# Reshaping a minibinder against interleukin-17

Our target is interleukin-17 from Callorhinchus milii: MFMKVQLFVCLVFLSWLGQSVEGRTHCAEPSDKKLSQQLRRVTPSYSLNPVLELVADEDLGNSHRMSLREIGEQSTSPWSYRVNSDKTRYPRKLLEAHCLLKACLGADHQIDPTMRSVPFNTTITVLRRREKCKHGTHLYKVAQENIAMFCVCVVP

Our starting binder has 80 residues: MEEYEFFIVANGKKVRRYIRRYTDDDDDDGEDLIRRLREKLKKLGGPFIAFRYPKDELTDEVIEQLDAIADALVEEFEKQ

Predicted starting complex, target first:
């Protein structure tokens, strides 16, 4: 009788301890300044592709310069830029090209079904949030991510 | 009125840029060029982009951005 009660109390206690350990999973985010410095340390010449930097500059303010969005819409493989947001990545927001058509435009500005419009990607270096914390702060690691710069015409 | 078509063509190891002029007295050469390019690309493969601009809209800023697109295309092909 006593051994059964003591075993039950031990099992309940061990279950309760497991719940308590998992209950403190909140971690603070490092500042964007610290993440920027971390990214620069692992990629001393970190910069986006020239196309992506031009797109980002347009998004920063009201420029009088012709937007890269306008150029993408003039293409035979037209594209626009959309925000790619990710809370577990630094940078948090990136602009990414999206193809407006599945096929390309021909010389007469009509759909040419013999050619496909497809995204043209580059690989960029980012920081990715890890699952585990250290001293109450999220850790980030180097990662690679594909992002579309523009769309191109290809023949299937 | 003069209209320009800026082509960026990637074919394996090379990226080529073409500027083609259209005028009001032009024949169907522009449509023939695009049709011939498409047929040639079917045989050779490779991505391309083309743009159409009136001459007075082909500013230095536009040319800079078209050049950035071409340079990005070259860079990605050189990684392969």
């Amino acid at each position: 009788m006593f051994m059964k009660v003591q075993l039950f109390v031990c099992l309940v206690f061990l279950s309760w301890l497991g719940q308590s350990v998992e209950g403190r999973t909140h971690c603070a985010e490092p500042s964007d300044k610290k993440l920027s410095q971390q990214l620069r340390r692992v990629t001393p010449s970190y910069s986006l592709n020239p196309v992506l930097e031009l797109v980002a500059d347009e998004d920063l303010g009201n420029s009088h310069r012709m937007s890269l969005r306008e150029i993408g819409e003039q293409s035979t493989s037209p594209w626009s830029y959309r925000v790619n947001s990710d809370k577990t990545r630094y940078p948090r927001k990136l602009l990414e090209a999206h193809c407006l058509l599945k096929a390309c435009l021909g010389a007469d500005h009509q759909i040419d079904p013999t050619m496909r419009s497809v995204p043209f990607n580059t690989t960029i270096t980012v920081l990715r949030r890890r699952e585990k914390c250290k001293h109450g702060t999220h850790l980030y690691k180097v990662a690679q991510e594909n992002i579309a710069m523009f769309c191109v015409c290809v023949v299937p | 009125m003069e209209e320009y078509e800026f082509f960026i063509v990637a074919n394996g190891k090379k990226v080529r840029r073409y500027i083609r002029r259209y005028t009001d007295d032009d024949d169907d050469d522009g449509e023939d060029l695009i049709r011939r390019l498409r047929e040639k690309l079917k045989k050779l493969g490779g991505p391309f982009i083309a743009f159409r601009y009136p001459k007075d809209e082909l500013t230095d800023e536009v040319i800079e951005q078209l050049d950035a697109i071409a340079d990005a295309l070259v860079e990605e092909f050189e990684k392969q």

Let's walk around the site. The binder's third strand forms backbone hydrogen bonds with target Thr76 and Cys153. Its second helix covers a hydrophobic stretch of the target, including Ile71, Trp79, Phe120 and Phe150, while its first helix meets target Ala107, Asp112 and Met115.

All structures and effects here are computed, and none has been confirmed by experiment. We compare each mutant with the incumbent, the best design so far.

## F48Y and L73M

Judged against the starting design, the F48Y, L73M mutant's predicted hold is firmer. Binder Tyr48 keeps the contacts with target Met115 and Cys153, and binder Met73, like the leucine, rests on target Phe120 and Phe150. Elsewhere, binder Lys79 gains a hydrogen bond to target Thr122, while binder Arg38 loses its salt bridge. The fit may be subtly better, though we can't credit either swap alone. We keep both.

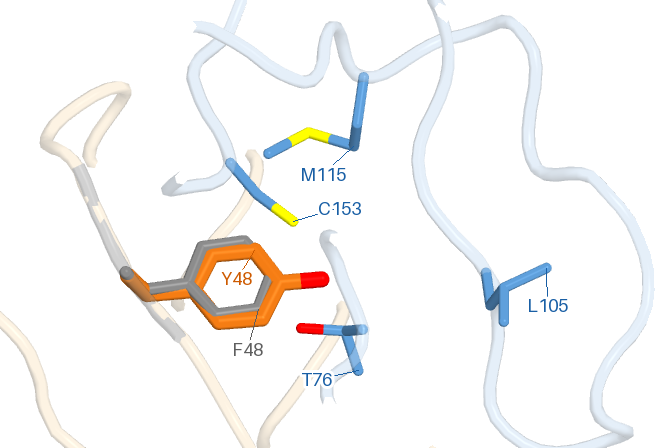
Here is F48Y near target Met115 and Cys153, with the old side chain gray, the new one orange and target residues blue. The close-ups each come from a single predicted structure, whose polar contacts are dashed; the text goes by what most predictions agree on, which may be fewer bonds.

## Y53K and E76D

With Y53K and E76D, affinity is expected to decrease. Binder Lys53 hydrogen-bonds to target Gln74, where the tyrosine packed. Binder Asp76 still touches target Phe120, but target Thr122 loses its hydrogen bonds from binder positions 76 and 79. Aspartate may simply be too short. The incumbent stays.

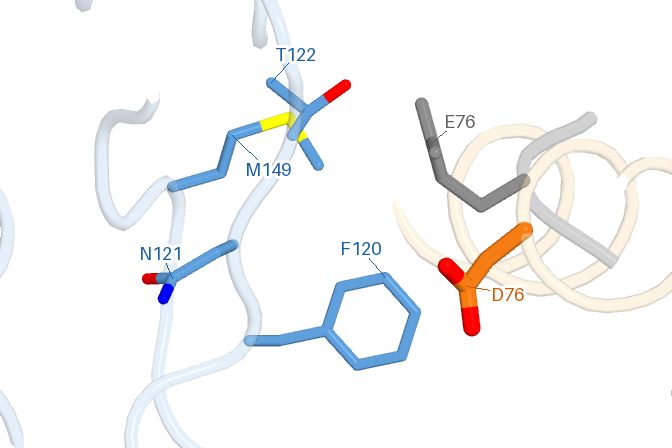
E76D appears with target Phe120 and Thr122.

## A72I

If we make A72I, the binder is predicted to bind about as strongly. Isoleucine keeps alanine's contacts with target Met149 and Phe150 and also reaches Asn49 and Val51. There seems to be room for bulk but little reward, so alanine stays.

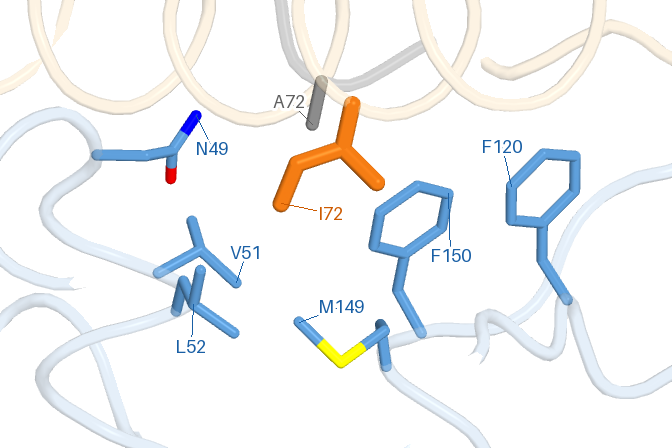
A72I sits among target Asn49, Val51, Met149 and Phe150.

## E61D and I69F

Modelled affinity after E61D and I69F stands below the incumbent's. Binder Asp61 only grazes the target. Binder Phe69 keeps target Trp79 but trades Phe150 for Val51, Leu68 and Ile71. The pose shifts, and binder Ala72 leaves target Met149 and Phe150. Perhaps the ring is too bulky for the helix to settle as before. We drop both.

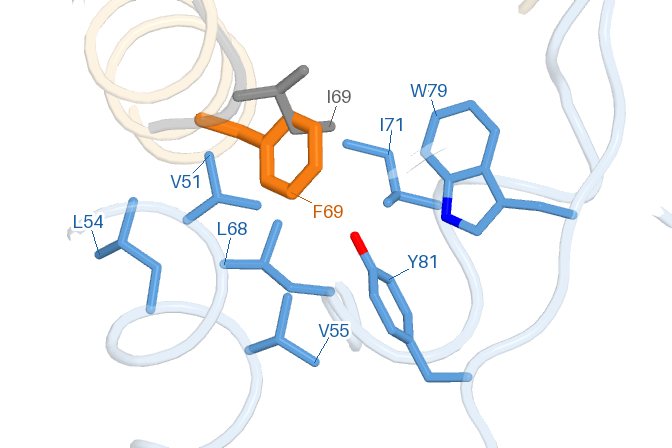
I69F is drawn near target Val51, Ile71 and Trp79, with the old binder laid onto the new pose.

## I49H and E76M

The verdict on I49H with E76M is sharply diminished predicted affinity. Binder His49 stays against target Trp79 and adds hydrogen bonds to Ser75, Ser77 and the Cys151 backbone. Binder Met76 finds more hydrophobic neighbours but gives up glutamate's hydrogen bond to target Thr122, and binder Met73 slips off target Phe120. Those losses may outweigh the gains. Neither swap survives.

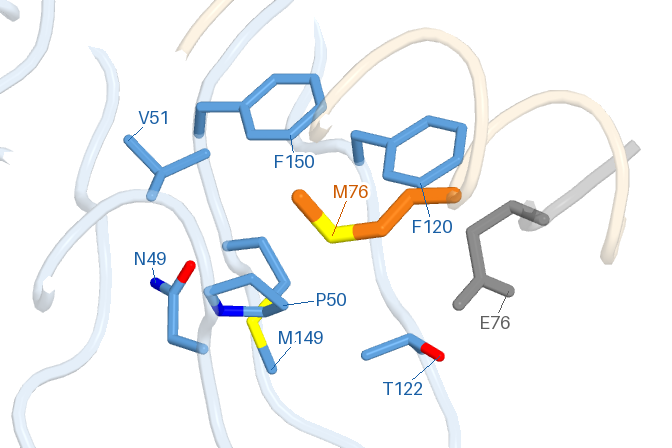
E76M is shown with target Pro50, Phe120, Thr122 and Phe150.

## F51Q and V62F

Beside the incumbent, the F51Q, V62F mutant has a far looser computed hold. Binder Phe51 lies against target Ile71, Ser75 and Trp79; glutamine picks up Gln74 but loses the tryptophan. Binder Phe62 leans on target Ile71, which valine only brushed. Lost aromatic packing is a plausible cause, although the swaps aren't separated. We discard them.

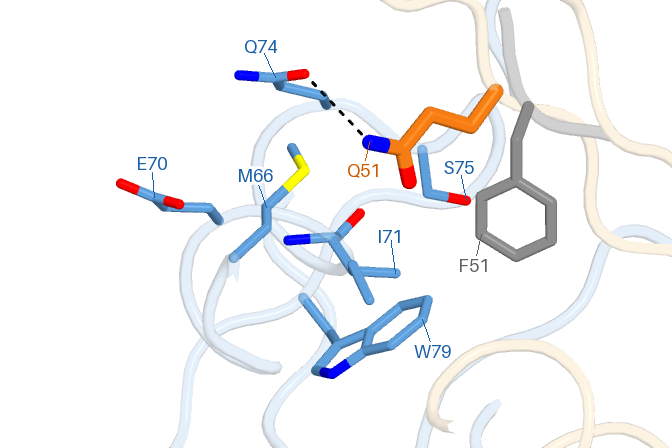
F51Q appears beside target Ile71, Gln74 and Trp79.

## I34E

With I34E, we expect affinity to increase. In the incumbent, binder Ile34 has no steady target contact, whereas glutamate settles against target Ala107. No new salt bridge appears, so this small contact is at most a partial explanation. Glu34 joins the incumbent.

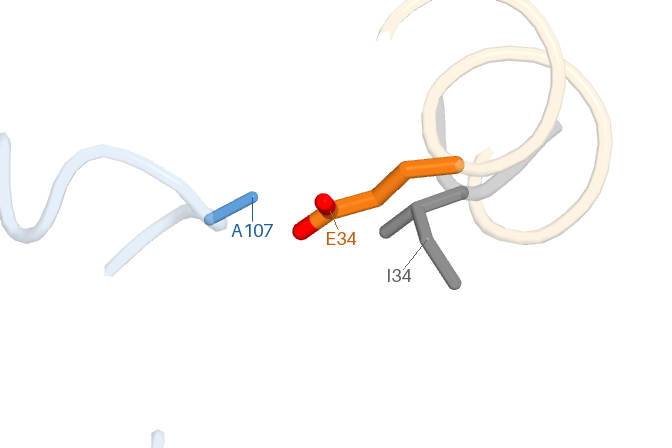
I34E is drawn with target Ala107.

## E5F and Y53F

Given E5F and Y53F, the binder is predicted to bind less strongly. Without its hydroxyl, the ring at binder position 53 moves from target Met66 to Ile71 and Gln74. Binder position 5, on the first strand, makes no lasting target contact either way. The contacts don't explain the decline, and we keep neither.

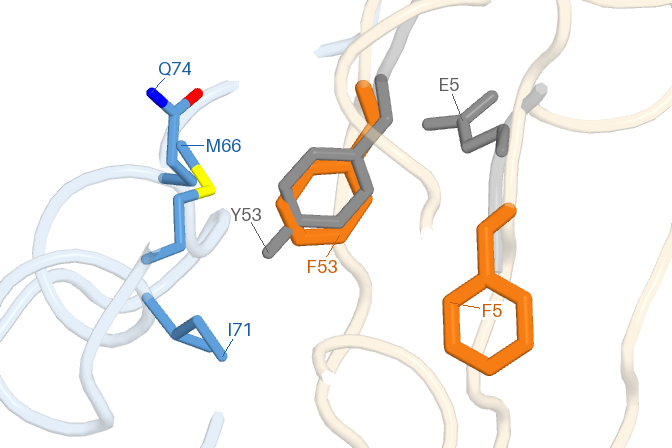
Y53F and E5F are shown, along with target Met66, Ile71 and Gln74.

## Y53F

Computed affinity after Y53F alone stands roughly level with the incumbent's. Binder Phe53 just skims target Met66 and Gln74, so the hydroxyl seems dispensable. That points to E5F in the previous mutant, perhaps acting through the binder's own fold. Tyrosine stays.

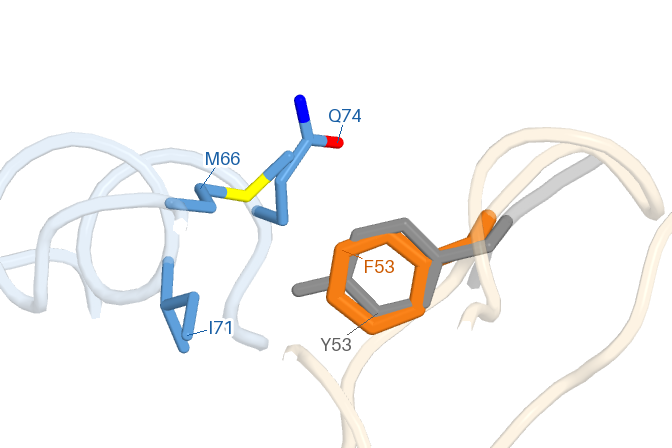
Y53F sits near target Met66, Ile71 and Gln74.

## K42Y

For K42Y, the prediction is diminished affinity. Binder Lys42, on the first helix, makes a salt bridge to target Asp112 and a hydrogen bond to Thr114. Tyrosine touches target Met115 and Val155 but makes neither polar link. A flexible positive side chain apparently suits this acidic spot better, and lysine stays.

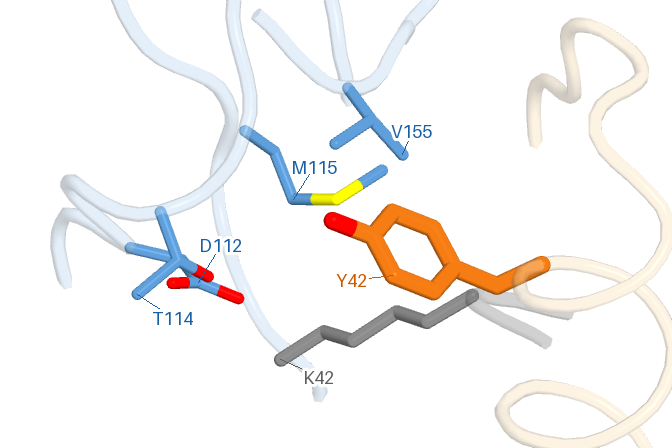
K42Y appears with target Asp112, Thr114, Met115 and Val155.

## P47M and A50V

Against the incumbent, the P47M, A50V mutant's modelled hold is firmer. Binder Met47 keeps proline's contact with target Val152 and extends to Phe120. Binder Val50 preserves the backbone bonds to target Thr76 and adds packing there. Meanwhile, target Asp112 switches its salt bridge from binder Lys42 to Arg38. Fuller packing along the strand may be what helps, and both swaps go forward.

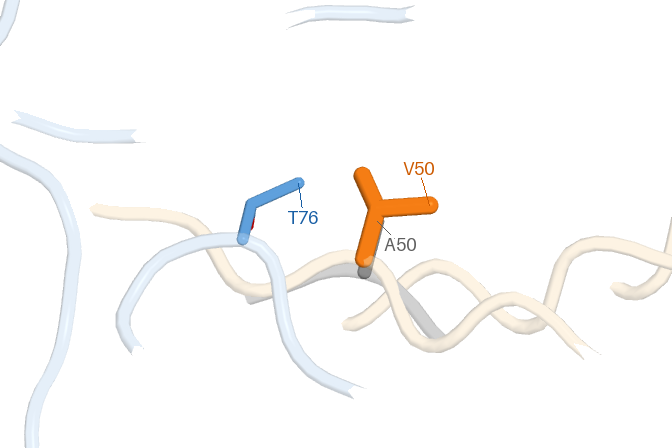
A50V is shown beside target Thr76.

## I69R

With I69R, affinity is predicted to fall. Binder Ile69 nestles among target Val51, Trp79 and Phe150. Arginine gains a hydrogen bond to target Tyr81 but loses Trp79, and binder Ala72 and Lys79 lose contacts too. A charge in this greasy patch probably costs more than the bond repays. We keep isoleucine.

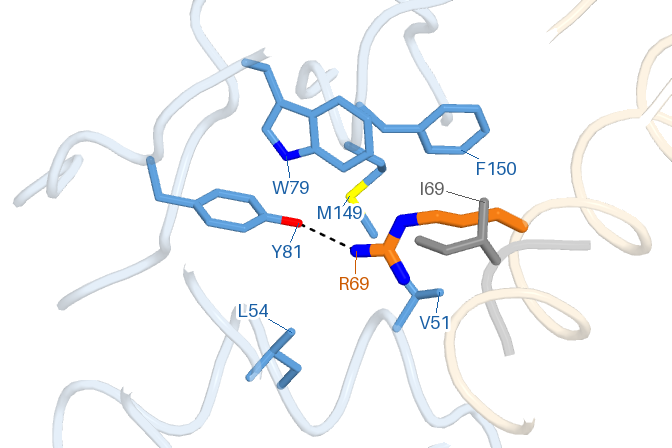
I69R sits among target Val51, Trp79, Tyr81 and Phe150.

## I49V and A68R

If we introduce I49V and A68R, the binder is expected to bind about as strongly. Binder Ile49 rests on target Phe150 and Val152, whereas valine makes only glancing contacts. Binder Arg68 loses alanine's backbone hydrogen bond to target Asn49 and scarcely meets Pro50. Those contacts seem expendable, but we adopt neither swap.

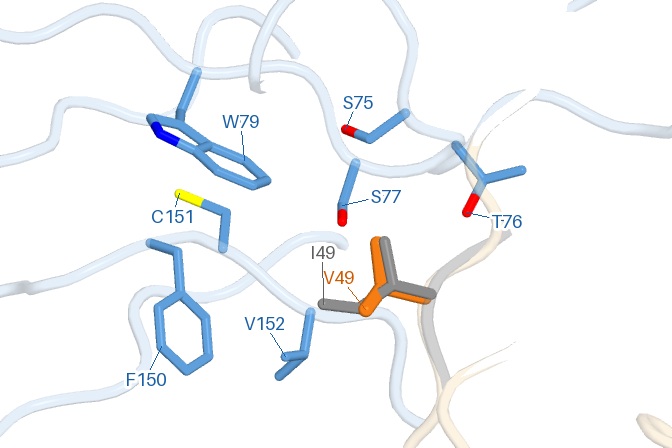
I49V is drawn with target Trp79, Phe150 and Val152.

## E31P and D71I

Predicted affinity after E31P and D71I is about level with the incumbent's. Binder Pro31 gains a contact with target Ala107, while binder position 71 brushes target Asn49 as before. Both positions look peripheral, and the incumbent stands.

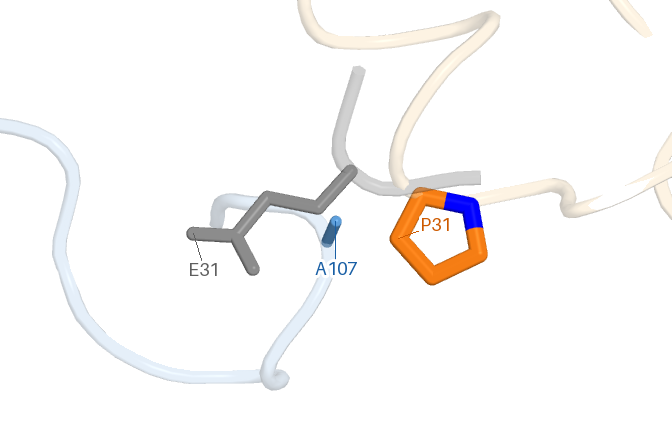
E31P appears next to target Ala107.

## E31K and L58F

For E31K with L58F, computed affinity is essentially retained. Binder Lys31 also reaches target Ala107, and binder position 58, in a loop, still has no steady partner. Even reversing the charge at 31 makes little difference in this pairing. We leave both behind.

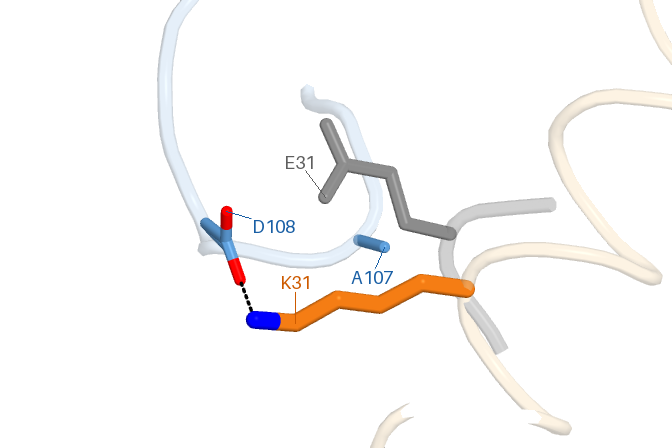
E31K is shown with target Ala107 and Asp108.

## E34Q and D71E

Compared with the incumbent, the E34Q, D71E mutant's predicted hold is much the same. Binder Gln34 touches target Ala107 as glutamate does, suggesting that the charge isn't essential. Binder Glu71 loses a faint contact with target Asn49. Neither is carried forward.

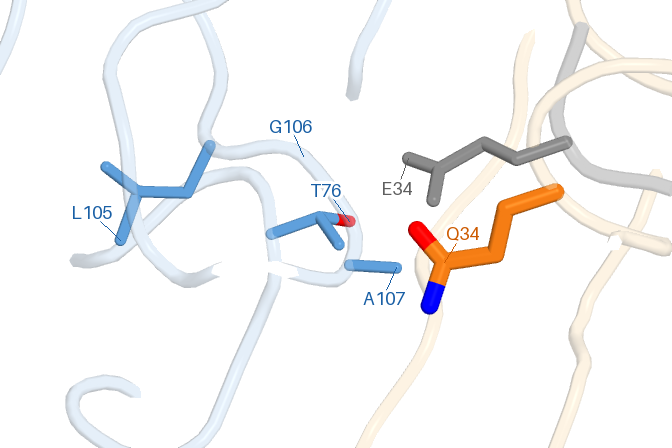
E34Q sits near target Gly106 and Ala107.

## I49Q

With I49Q, affinity is expected to stay roughly put. Binder Gln49 keeps target Val152, trades Phe150 for Trp79, and hydrogen-bonds to Ser75 and the Cys151 backbone. Histidine made similar bonds earlier, so suspicion for that mutant's large drop leans toward E76M, though the residue and background differ. Isoleucine stays.

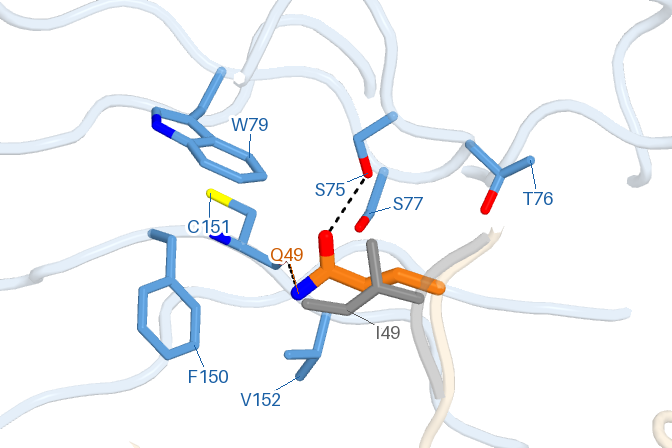
I49Q appears among target Ser75, Trp79, Cys151 and Val152.

## What this target wants

Our best design carries I34E, P47M, F48Y, A50V and L73M, and is predicted to bind far better than the start: MEEYEFFIVANGKKVRRYIRRYTDDDDDDGEDLERRLREKLKKLGGMYIVFRYPKDELTDEVIEQLDAIADAMVEEFEKQ

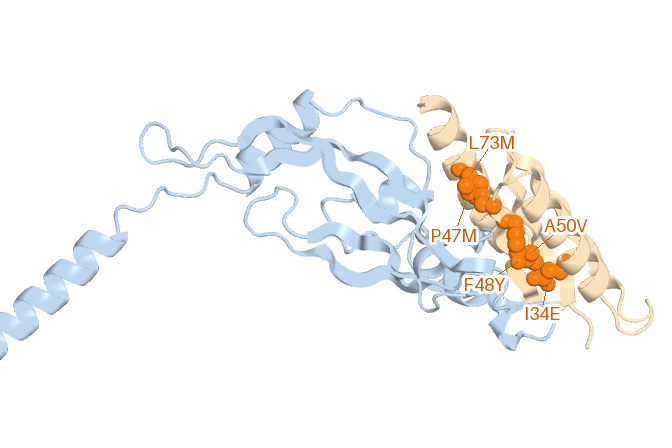
The final complex shows the target in pale blue, the binder in pale orange and the changed side chains as orange spheres.

So what do the predictions favor? First, a binder strand whose backbone pairs with target Cys153, Thr76 and Gln74 through positions 48, 50 and 52. Along it, they favor the binder's Met47 and Val50 together, an aromatic ring at 48, and Phe51 against target Trp79.

Second, they favor a helix with fitted hydrophobic side chains, the binder's Ile69 and Met73, over target Trp79, Phe120 and Phe150. Around that core, they prefer binder Glu76 reaching target Thr122, positive side chains at binder 38 and 42 near target Asp112, and glutamate or perhaps glutamine at binder 34. Binder positions 31, 49, 68, 71 and 72 allow some variety.

They argue against arginine at binder 69, tyrosine at 42 and probably phenylalanine at 5. From paired swaps only, they also caution against a ring at 69, losing the ring at 51, or replacing the glutamate at 76.